Variants of a nanobody designed against a gp18 domain protein

The target was a protein from Pseudomonadota containing a cyanophage baseplate Pam3 plug gp18 domain.

Target sequence: MATYEIPLSPSNQRFKVTLNGIAYQLSLVWRNSSIGGWYLDIAQPDGTPLVTGIPLTLGTSIIEQYQHKIPGQLFVITRDGQNPTFDGLGTTTKLYWVDP

Starting nanobody sequence: QLQLQESGPGLVKPSETLSLTCTVSGGSVSNSKYLWGWIRQPPGKGLEWIGHILSVGIADYNPSLENRVTISVDTSKNQFSLKLSSVTAADTAVYYCARKRFGGGYTDYGYYDYRGQGTLVTVSS

A model of the two together, with the target as the first chain:
């Protein structure tokens, strides 16, 4: 079972990545709310949406219910168990991919 | 009722590896709602966060220690462990294992909802 950190920076971003041999486009967007939050959209490389609006939260894989579209797992870990912060993406908030 | 108990050698020689185990009872280390962590308190100083781990094996560490520290989980024994390599006298401290719930919105690395009683580890020749 191969595990990879997906490198991120604390900015809204869109980039292509290959996970388990399959190419995707990932988009990270900070949405302002009372506590704020990072959200992930996953698309095909051409931009065709697969899943949108996934909040980065700790716990089980954030794509657990989407295995039929995206074979694999994504886990969020935060320093000290805090909710993700805007400035912490890539440092105190990390995203990990795990092959199926 | 949840209990966390540290175990391991209380004396470690410089340059060797400090190795501690936390045994969990009254709950399960496999519970995906929690982080399982290690903190320490050097003599006369405040608490220092070492790191924590999800039950699936994904860990995060204090950047000042990350090149020397490994935290692991053994779900079959209901335990999680700490290894700290290349120790020096500066690593002498009381070490605590602890559990943290998700979503606590503050920066205090020492805050956990359950913590063991602690074990003193002295680094000395």
């Amino acid at each position: 079972m191969a595990t990879y950190e997906i490198p991120l920076s604390p900015s809204n971003q869109r980039f292509k990545v290959t996970l388990n041999g399959i190419a995707y486009q990932l988009s990270l967007v900070w949405r302002n709310s009372s506590i704020g939050g990072w959200y992930l959209d996953i698309a095909q490389p051409d931009g065709t949406p697969l899943v949108t609006g996934i909040p980065l939260t700790l716990g089980t894989s954030i794509i657990e219910q989407y295995q039929h579209k995206i074979p694999g797992q994504l886990f969020v870990i935060t320093r000290d168990g805090q909710n993700p912060t805007f400035d912490g993406l890539g440092t105190t908030t990390k995203l990990y991919w795990v092959d199926p | 009722q949840l209990q966390l108990q540290e175990s391991g050698p209380g004396l470690v020689k410089p340059s060797e590896t400090l190795s501690l185990t936390c045994t969990v009872s009254g709950g399960s280390v496999s519970n995906s709602k929690y982080l399982w962590g290690w903190i320490r308190q050097p003599p006369g100083k405040g608490l220092e966060w070492i790191g924590h781990i999800l039950s699936v094996g994904i860990a995060d560490y204090n950047p000042s220690l990350e090149n020397r520290v490994t935290i692991s989980v053994d779900t079959s024994k209901n335990q999680f462990s700490l290894k700290l390599s290349s120790v020096t006298a500066a690593d002498t401290a009381v070490y605590y294992c602890a559990r943290k719930r998700f979503g606590g919105g503050y920066t205090d690395y020492g805050y956990y909802d359950y913590r063991g009683q602690g074990t003193l580890v002295t680094v000395s020749s």

The site on the target combined a hydrophobic strand surface (Phe75, Ile77, Tyr96) with nearby Leu58, Lys94 and a polar loop running from Arg79 to Gln82. Numbering is sequential along each chain rather than by an antibody scheme, and all mutations were in the binder. The structures and outcomes described here were all computed, and none was measured.

Step 1 made Tyr109→Pro in CDR3, where the tyrosine rested against target Asp80. Computed binding went down sharply, leaving the starting design as the incumbent. The variant could not be placed reliably; proline may have both removed a contact and distorted the loop.

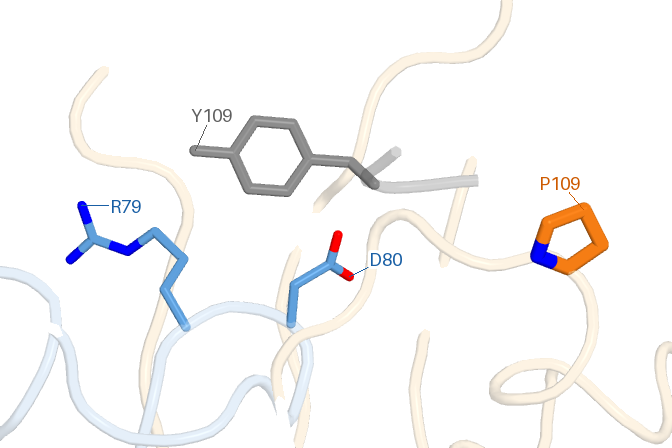
Tyr109→Pro overlaid on the earlier pose near target Arg79 and Asp80, with the old side chain gray, the new one orange and target residues blue. Throughout, dashed lines are the polar contacts of just the one model drawn; some don't hold up in repeat predictions, and the text doesn't count them.

Step 2 combined His52→Arg + Asp60→Trp in CDR2. His52 touched target Ile77, Arg79 and Asp80 and hydrogen-bonded to the Thr78 backbone, while Asp60 touched target Ile77 and formed salt bridges with Arg79 and Lys94. Predicted affinity was far lower, and the pose was uncertain. Added bulk and a more positive charge probably suited this basic patch poorly.

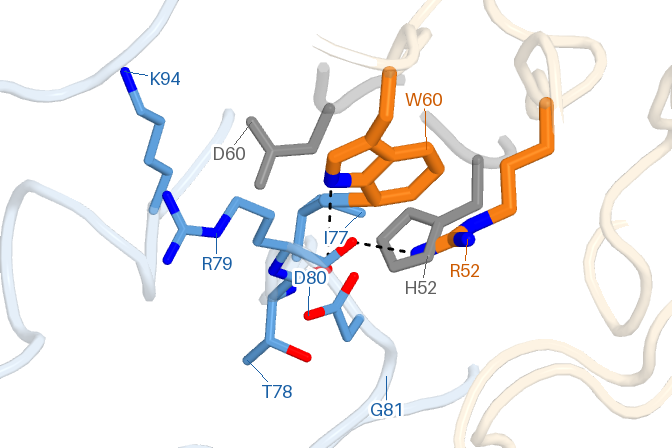
His52→Arg + Asp60→Trp near target Ile77, Thr78, Arg79 and Lys94.

Step 3, Ala59→Pro, changed a CDR2 residue that only grazed target Ile77 and Tyr96. The calculation strongly disfavored it and gave no dependable pose. Proline may have disturbed the backbone that positioned binder Ile58 and Asp60.

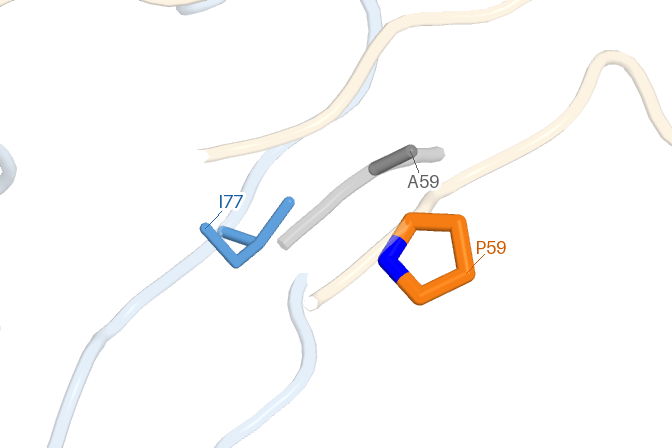
Ala59→Pro beside target Ile77.

In step 4, Asp60→Glu + Gly105→Glu lengthened the acid paired with target Arg79 and Lys94 and altered a CDR3 glycine without steady contacts. Predicted binding was greatly reduced. No clear pose emerged, and either the longer reach or lost loop flexibility could have been responsible.

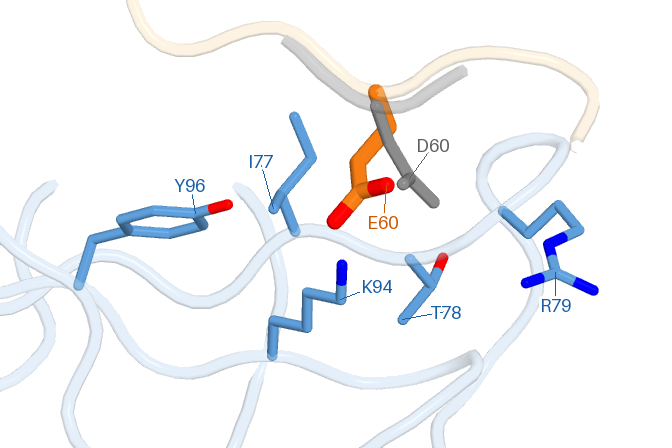
Asp60→Glu near target Ile77, Arg79 and Lys94.

Step 5 paired Ile58→Leu + Gly105→Ala. Ile58, in CDR2, sat against target Phe75, Ile77 and Tyr96, whereas Gly105 had no lasting partner. The variant was expected to be a much weaker binder, and its placement was unresolved. Leucine's different branching may have fitted poorly, although the glycine was again replaced too.

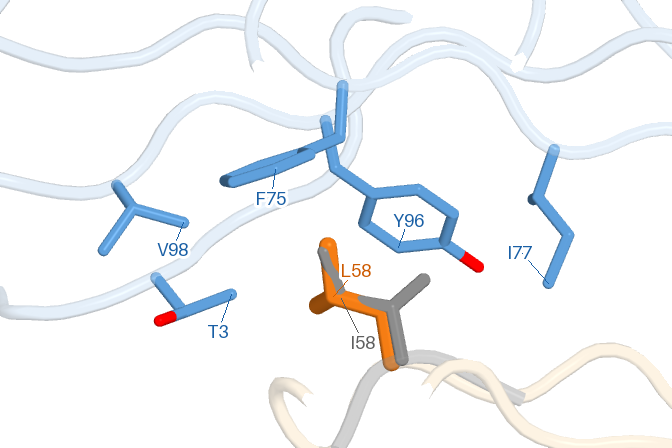
Ile58→Leu among target Phe75, Ile77 and Tyr96.

Step 6 introduced Val56→Tyr at a CDR2 contact with target Phe75. Computed binding went down steeply. Without a reliable pose, crowding by the larger ring was only a plausible explanation.

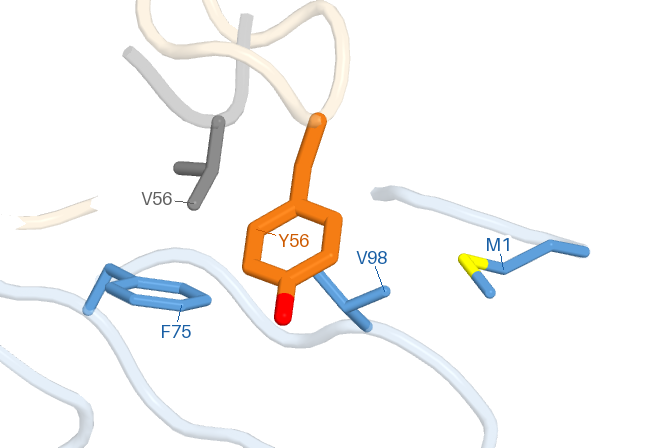
Val56→Tyr near target Met1, Phe75 and Val98.

Step 7 made Gly104→His + Tyr109→Asp in CDR3, where the glycine had no steady contact and the tyrosine met target Asp80. Predicted affinity was lower. The pose was uncertain, but an acid so near target Asp80 may have been repelled.

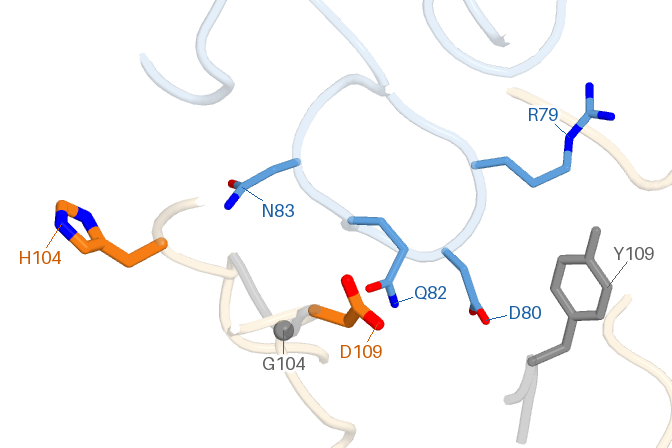
Gly104→His + Tyr109→Asp overlaid on the earlier pose near target Arg79, Asp80, Gln82 and Asn83.

Step 8 changed the same unengaged glycine alone, as Gly104→Asp. Predicted binding was greatly improved, and this variant became the incumbent. Asp104 hydrogen-bonded to target Gln82 through both backbone and side chain, and binder Thr107 came against target Asp80. Binder His52 lost its contact with Asp80, and binder Lys100 lost its hydrogen bond to that residue's backbone and its contact with target Gly81. Anchoring CDR3 at Gln82 apparently outweighed these losses.

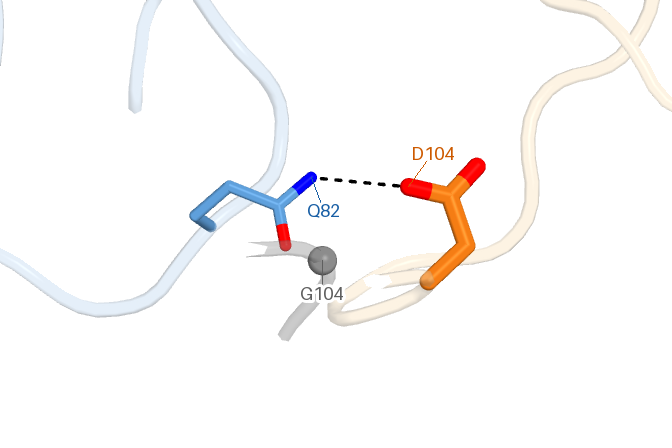
Gly104→Asp beside target Gln82.

Step 9 applied Tyr61→Glu + Phe102→Gln. Tyr61 in CDR2 brushed target Arg79, and Phe102 in CDR3 lay on target Leu58. Computed binding went far down. Both new residues kept those contacts, but binder Asp60 no longer met target Ile77, and binder Thr107 left target Asp80. A polar glutamine may have been a poor partner for leucine, though neither mutation was tested alone.

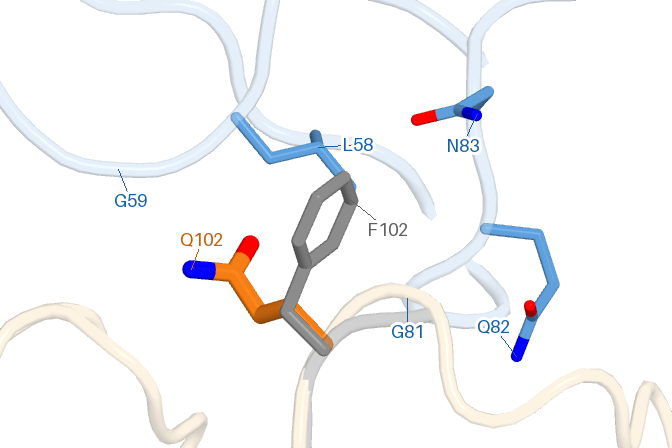
Phe102→Gln near target Leu58, Gly59 and Gln82.

Step 10 combined Leu35→Tyr + Ile58→Phe. Leu35 in CDR1 touched target Ile77, which Ile58 also contacted along with Phe75 and Tyr96. The pair was strongly disfavored by the calculation. No trustworthy pose resulted, possibly because the rings overfilled the space around Ile77.

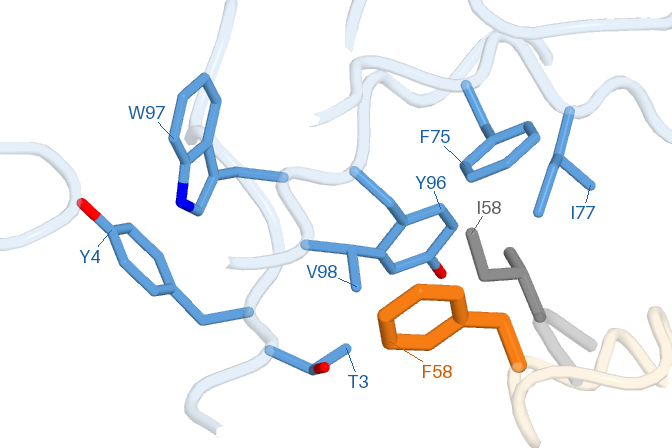
Ile58→Phe near target Phe75, Ile77, Tyr96 and Trp97.

Step 11, Leu35→Ser, shortened the CDR1 side chain resting on target Ile77. Predicted affinity was much lower, with no settled pose. A small polar residue probably could not replace leucine's hydrophobic contact.

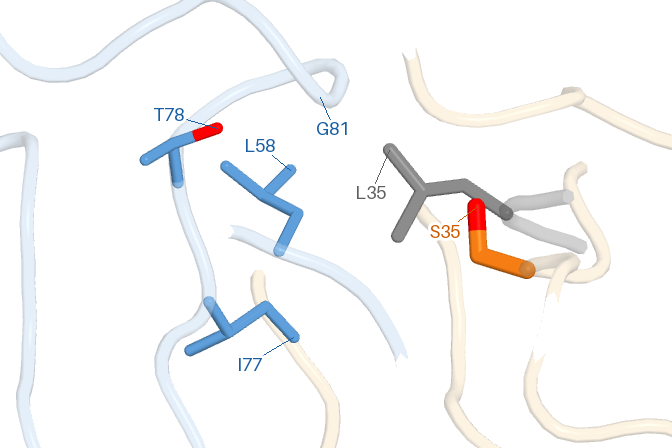
Leu35→Ser near target Leu58 and Ile77.

Step 12 tested Ile58→Phe alone, at the contact with target Phe75, Ile77 and Tyr96. Predicted binding was severely reduced and the placement uncertain. This mutation thus sufficed for a large loss without Leu35→Tyr, suggesting little room for a ring.

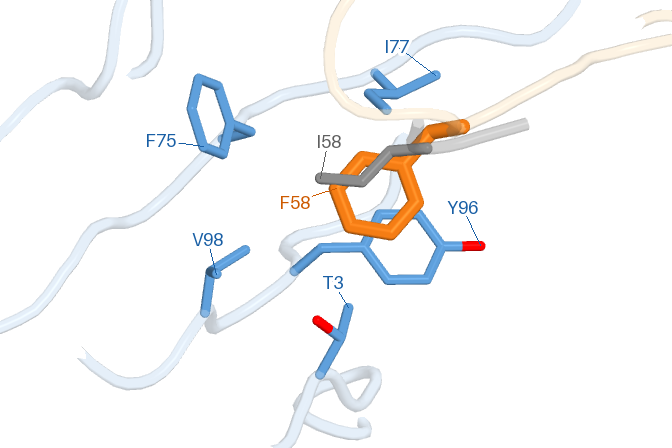
Ile58→Phe among target Thr3, Phe75, Ile77 and Tyr96.

In step 13, Ile58→Met + Tyr109→Lys altered that same hydrophobic contact and the tyrosine, which now touched target Arg79 as well as Asp80. The variant was expected to be a far weaker binder. Its pose was unresolved; methionine may have fitted less snugly, or Arg79 may have repelled the lysine.

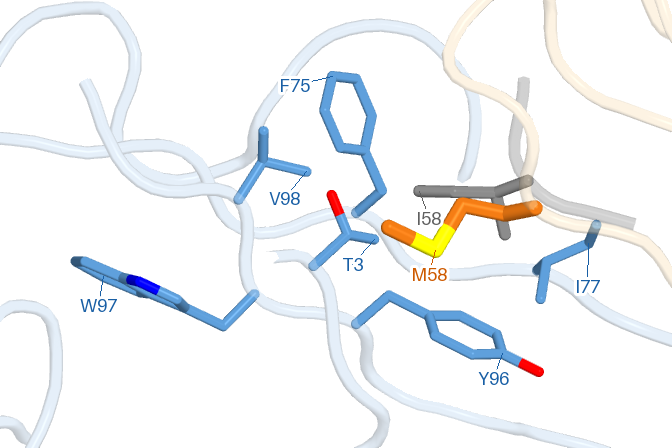
Ile58→Met near target Phe75, Ile77 and Tyr96.

Step 14 made Leu54→Arg in CDR2, where the incumbent's leucine leaned on target Ile77. Computed binding went down sharply, and no reliable complex was obtained. Burying a long, charged side chain on a hydrophobic surface was a likely cause.

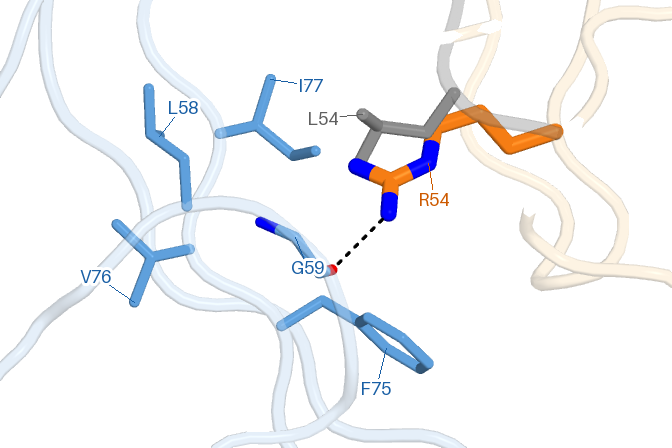
Leu54→Arg near target Leu58, Phe75 and Ile77.

Step 15 paired Leu54→Val + Asp60→Gln. Both original residues touched target Ile77, and the aspartate also bridged to Arg79 and Lys94. Predicted affinity was far lower. The pose was unclear, but valine's shorter reach, the lost negative charge or both could have accounted for the drop.

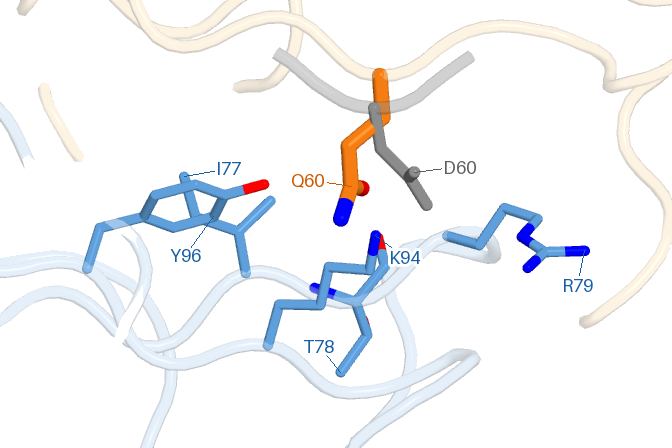
Asp60→Gln near target Ile77, Arg79 and Lys94.

Step 16 introduced Phe102→Ile + Asp104→Ser at the contacts with target Leu58 and Gln82, respectively. The calculation favored the pair, and it was carried forward. Ile102 still met Leu58, and Ser104 kept the hydrogen bonds to Gln82. At target Asp80, binder Lys100 regained its hydrogen bond to the backbone while binder Thr107 lost contact. The Gln82 interaction evidently needed no charge, but the gain could not be assigned to either mutation.

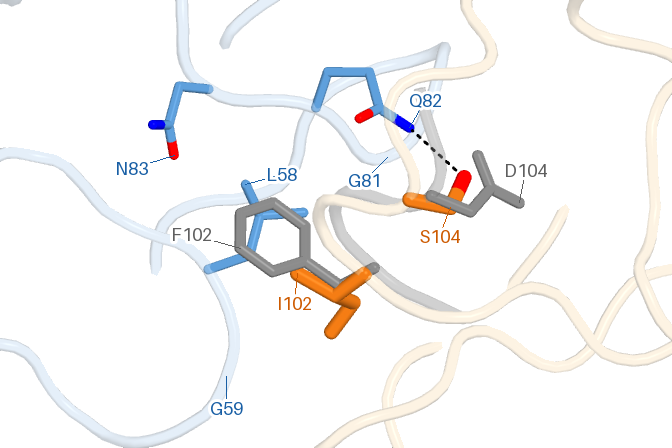
Phe102→Ile + Asp104→Ser near target Leu58, Gly81 and Gln82.

Step 17 made Ser104→Asp + Tyr109→Leu, where the serine bonded to target Gln82 and the tyrosine lay against target Arg79 and Asp80. Predicted affinity was higher, making this the incumbent. Both new residues retained those contacts, and binder Thr107 returned to target Asp80. Binder Asp60 lost its salt bridge to target Lys94, and binder Lys100 again lost its bond to the Asp80 backbone. The contacts did not clearly explain the improvement.

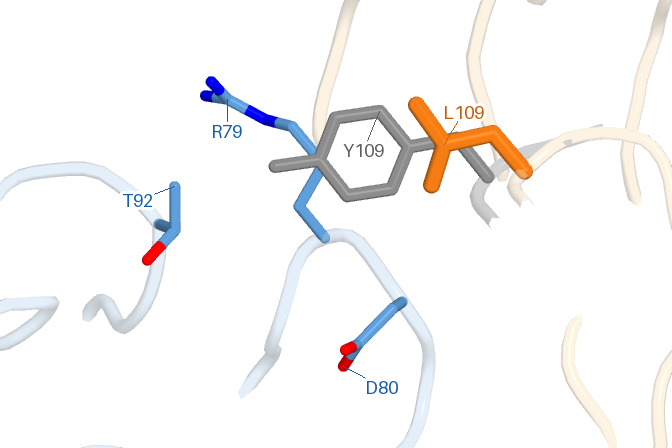
Tyr109→Leu near target Arg79, Asp80 and Thr92.

The best design overall came from step 17 and differed from the start by Phe102→Ile + Gly104→Asp + Tyr109→Leu. It was expected to be a much stronger binder than the starting nanobody, and its interface was modelled with confidence.

Final sequence: QLQLQESGPGLVKPSETLSLTCTVSGGSVSNSKYLWGWIRQPPGKGLEWIGHILSVGIADYNPSLENRVTISVDTSKNQFSLKLSSVTAADTAVYYCARKRIGDGYTDLGYYDYRGQGTLVTVSS

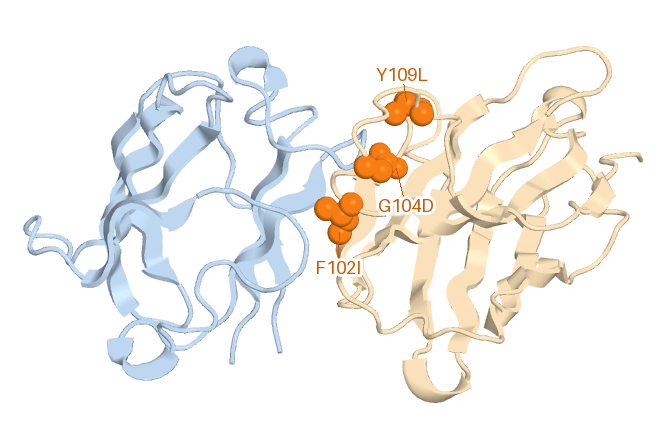
The final complex, with the target pale blue, the binder pale orange and side chains that differ from the start as orange spheres.

Taken together, the predictions favored a binder that covered target Phe75, Ile77 and Tyr96 with moderately sized aliphatic side chains, here Leu35, Leu54, Val56 and Ile58. Beside them, binder His52 hydrogen-bonded to the target Thr78 backbone, and the short acid Asp60 paired with target Arg79, which framework Trp49 and Pro63 also contacted. In CDR3 they favored a hydrophobic residue at 102 against target Leu58, a small hydrogen-bonding residue (Asp or Ser) at 104 facing target Gln82, and leucine or tyrosine at 109 against target Arg79 and Asp80. Backbone hydrogen bonds from binder residues 103 to 106 reached target Gly81 and Gln82.

The predictions argued against proline at binder position 59 or 109, aromatic rings at 56 or 58, serine at 35 and arginine at 54. Variants that replaced His52, Asp60 or Gly105, put leucine or methionine at 58, placed glutamine at 102 or added a charge at 109 were also disfavored, although those mutations were seen only in pairs and their separate effects remained uncertain.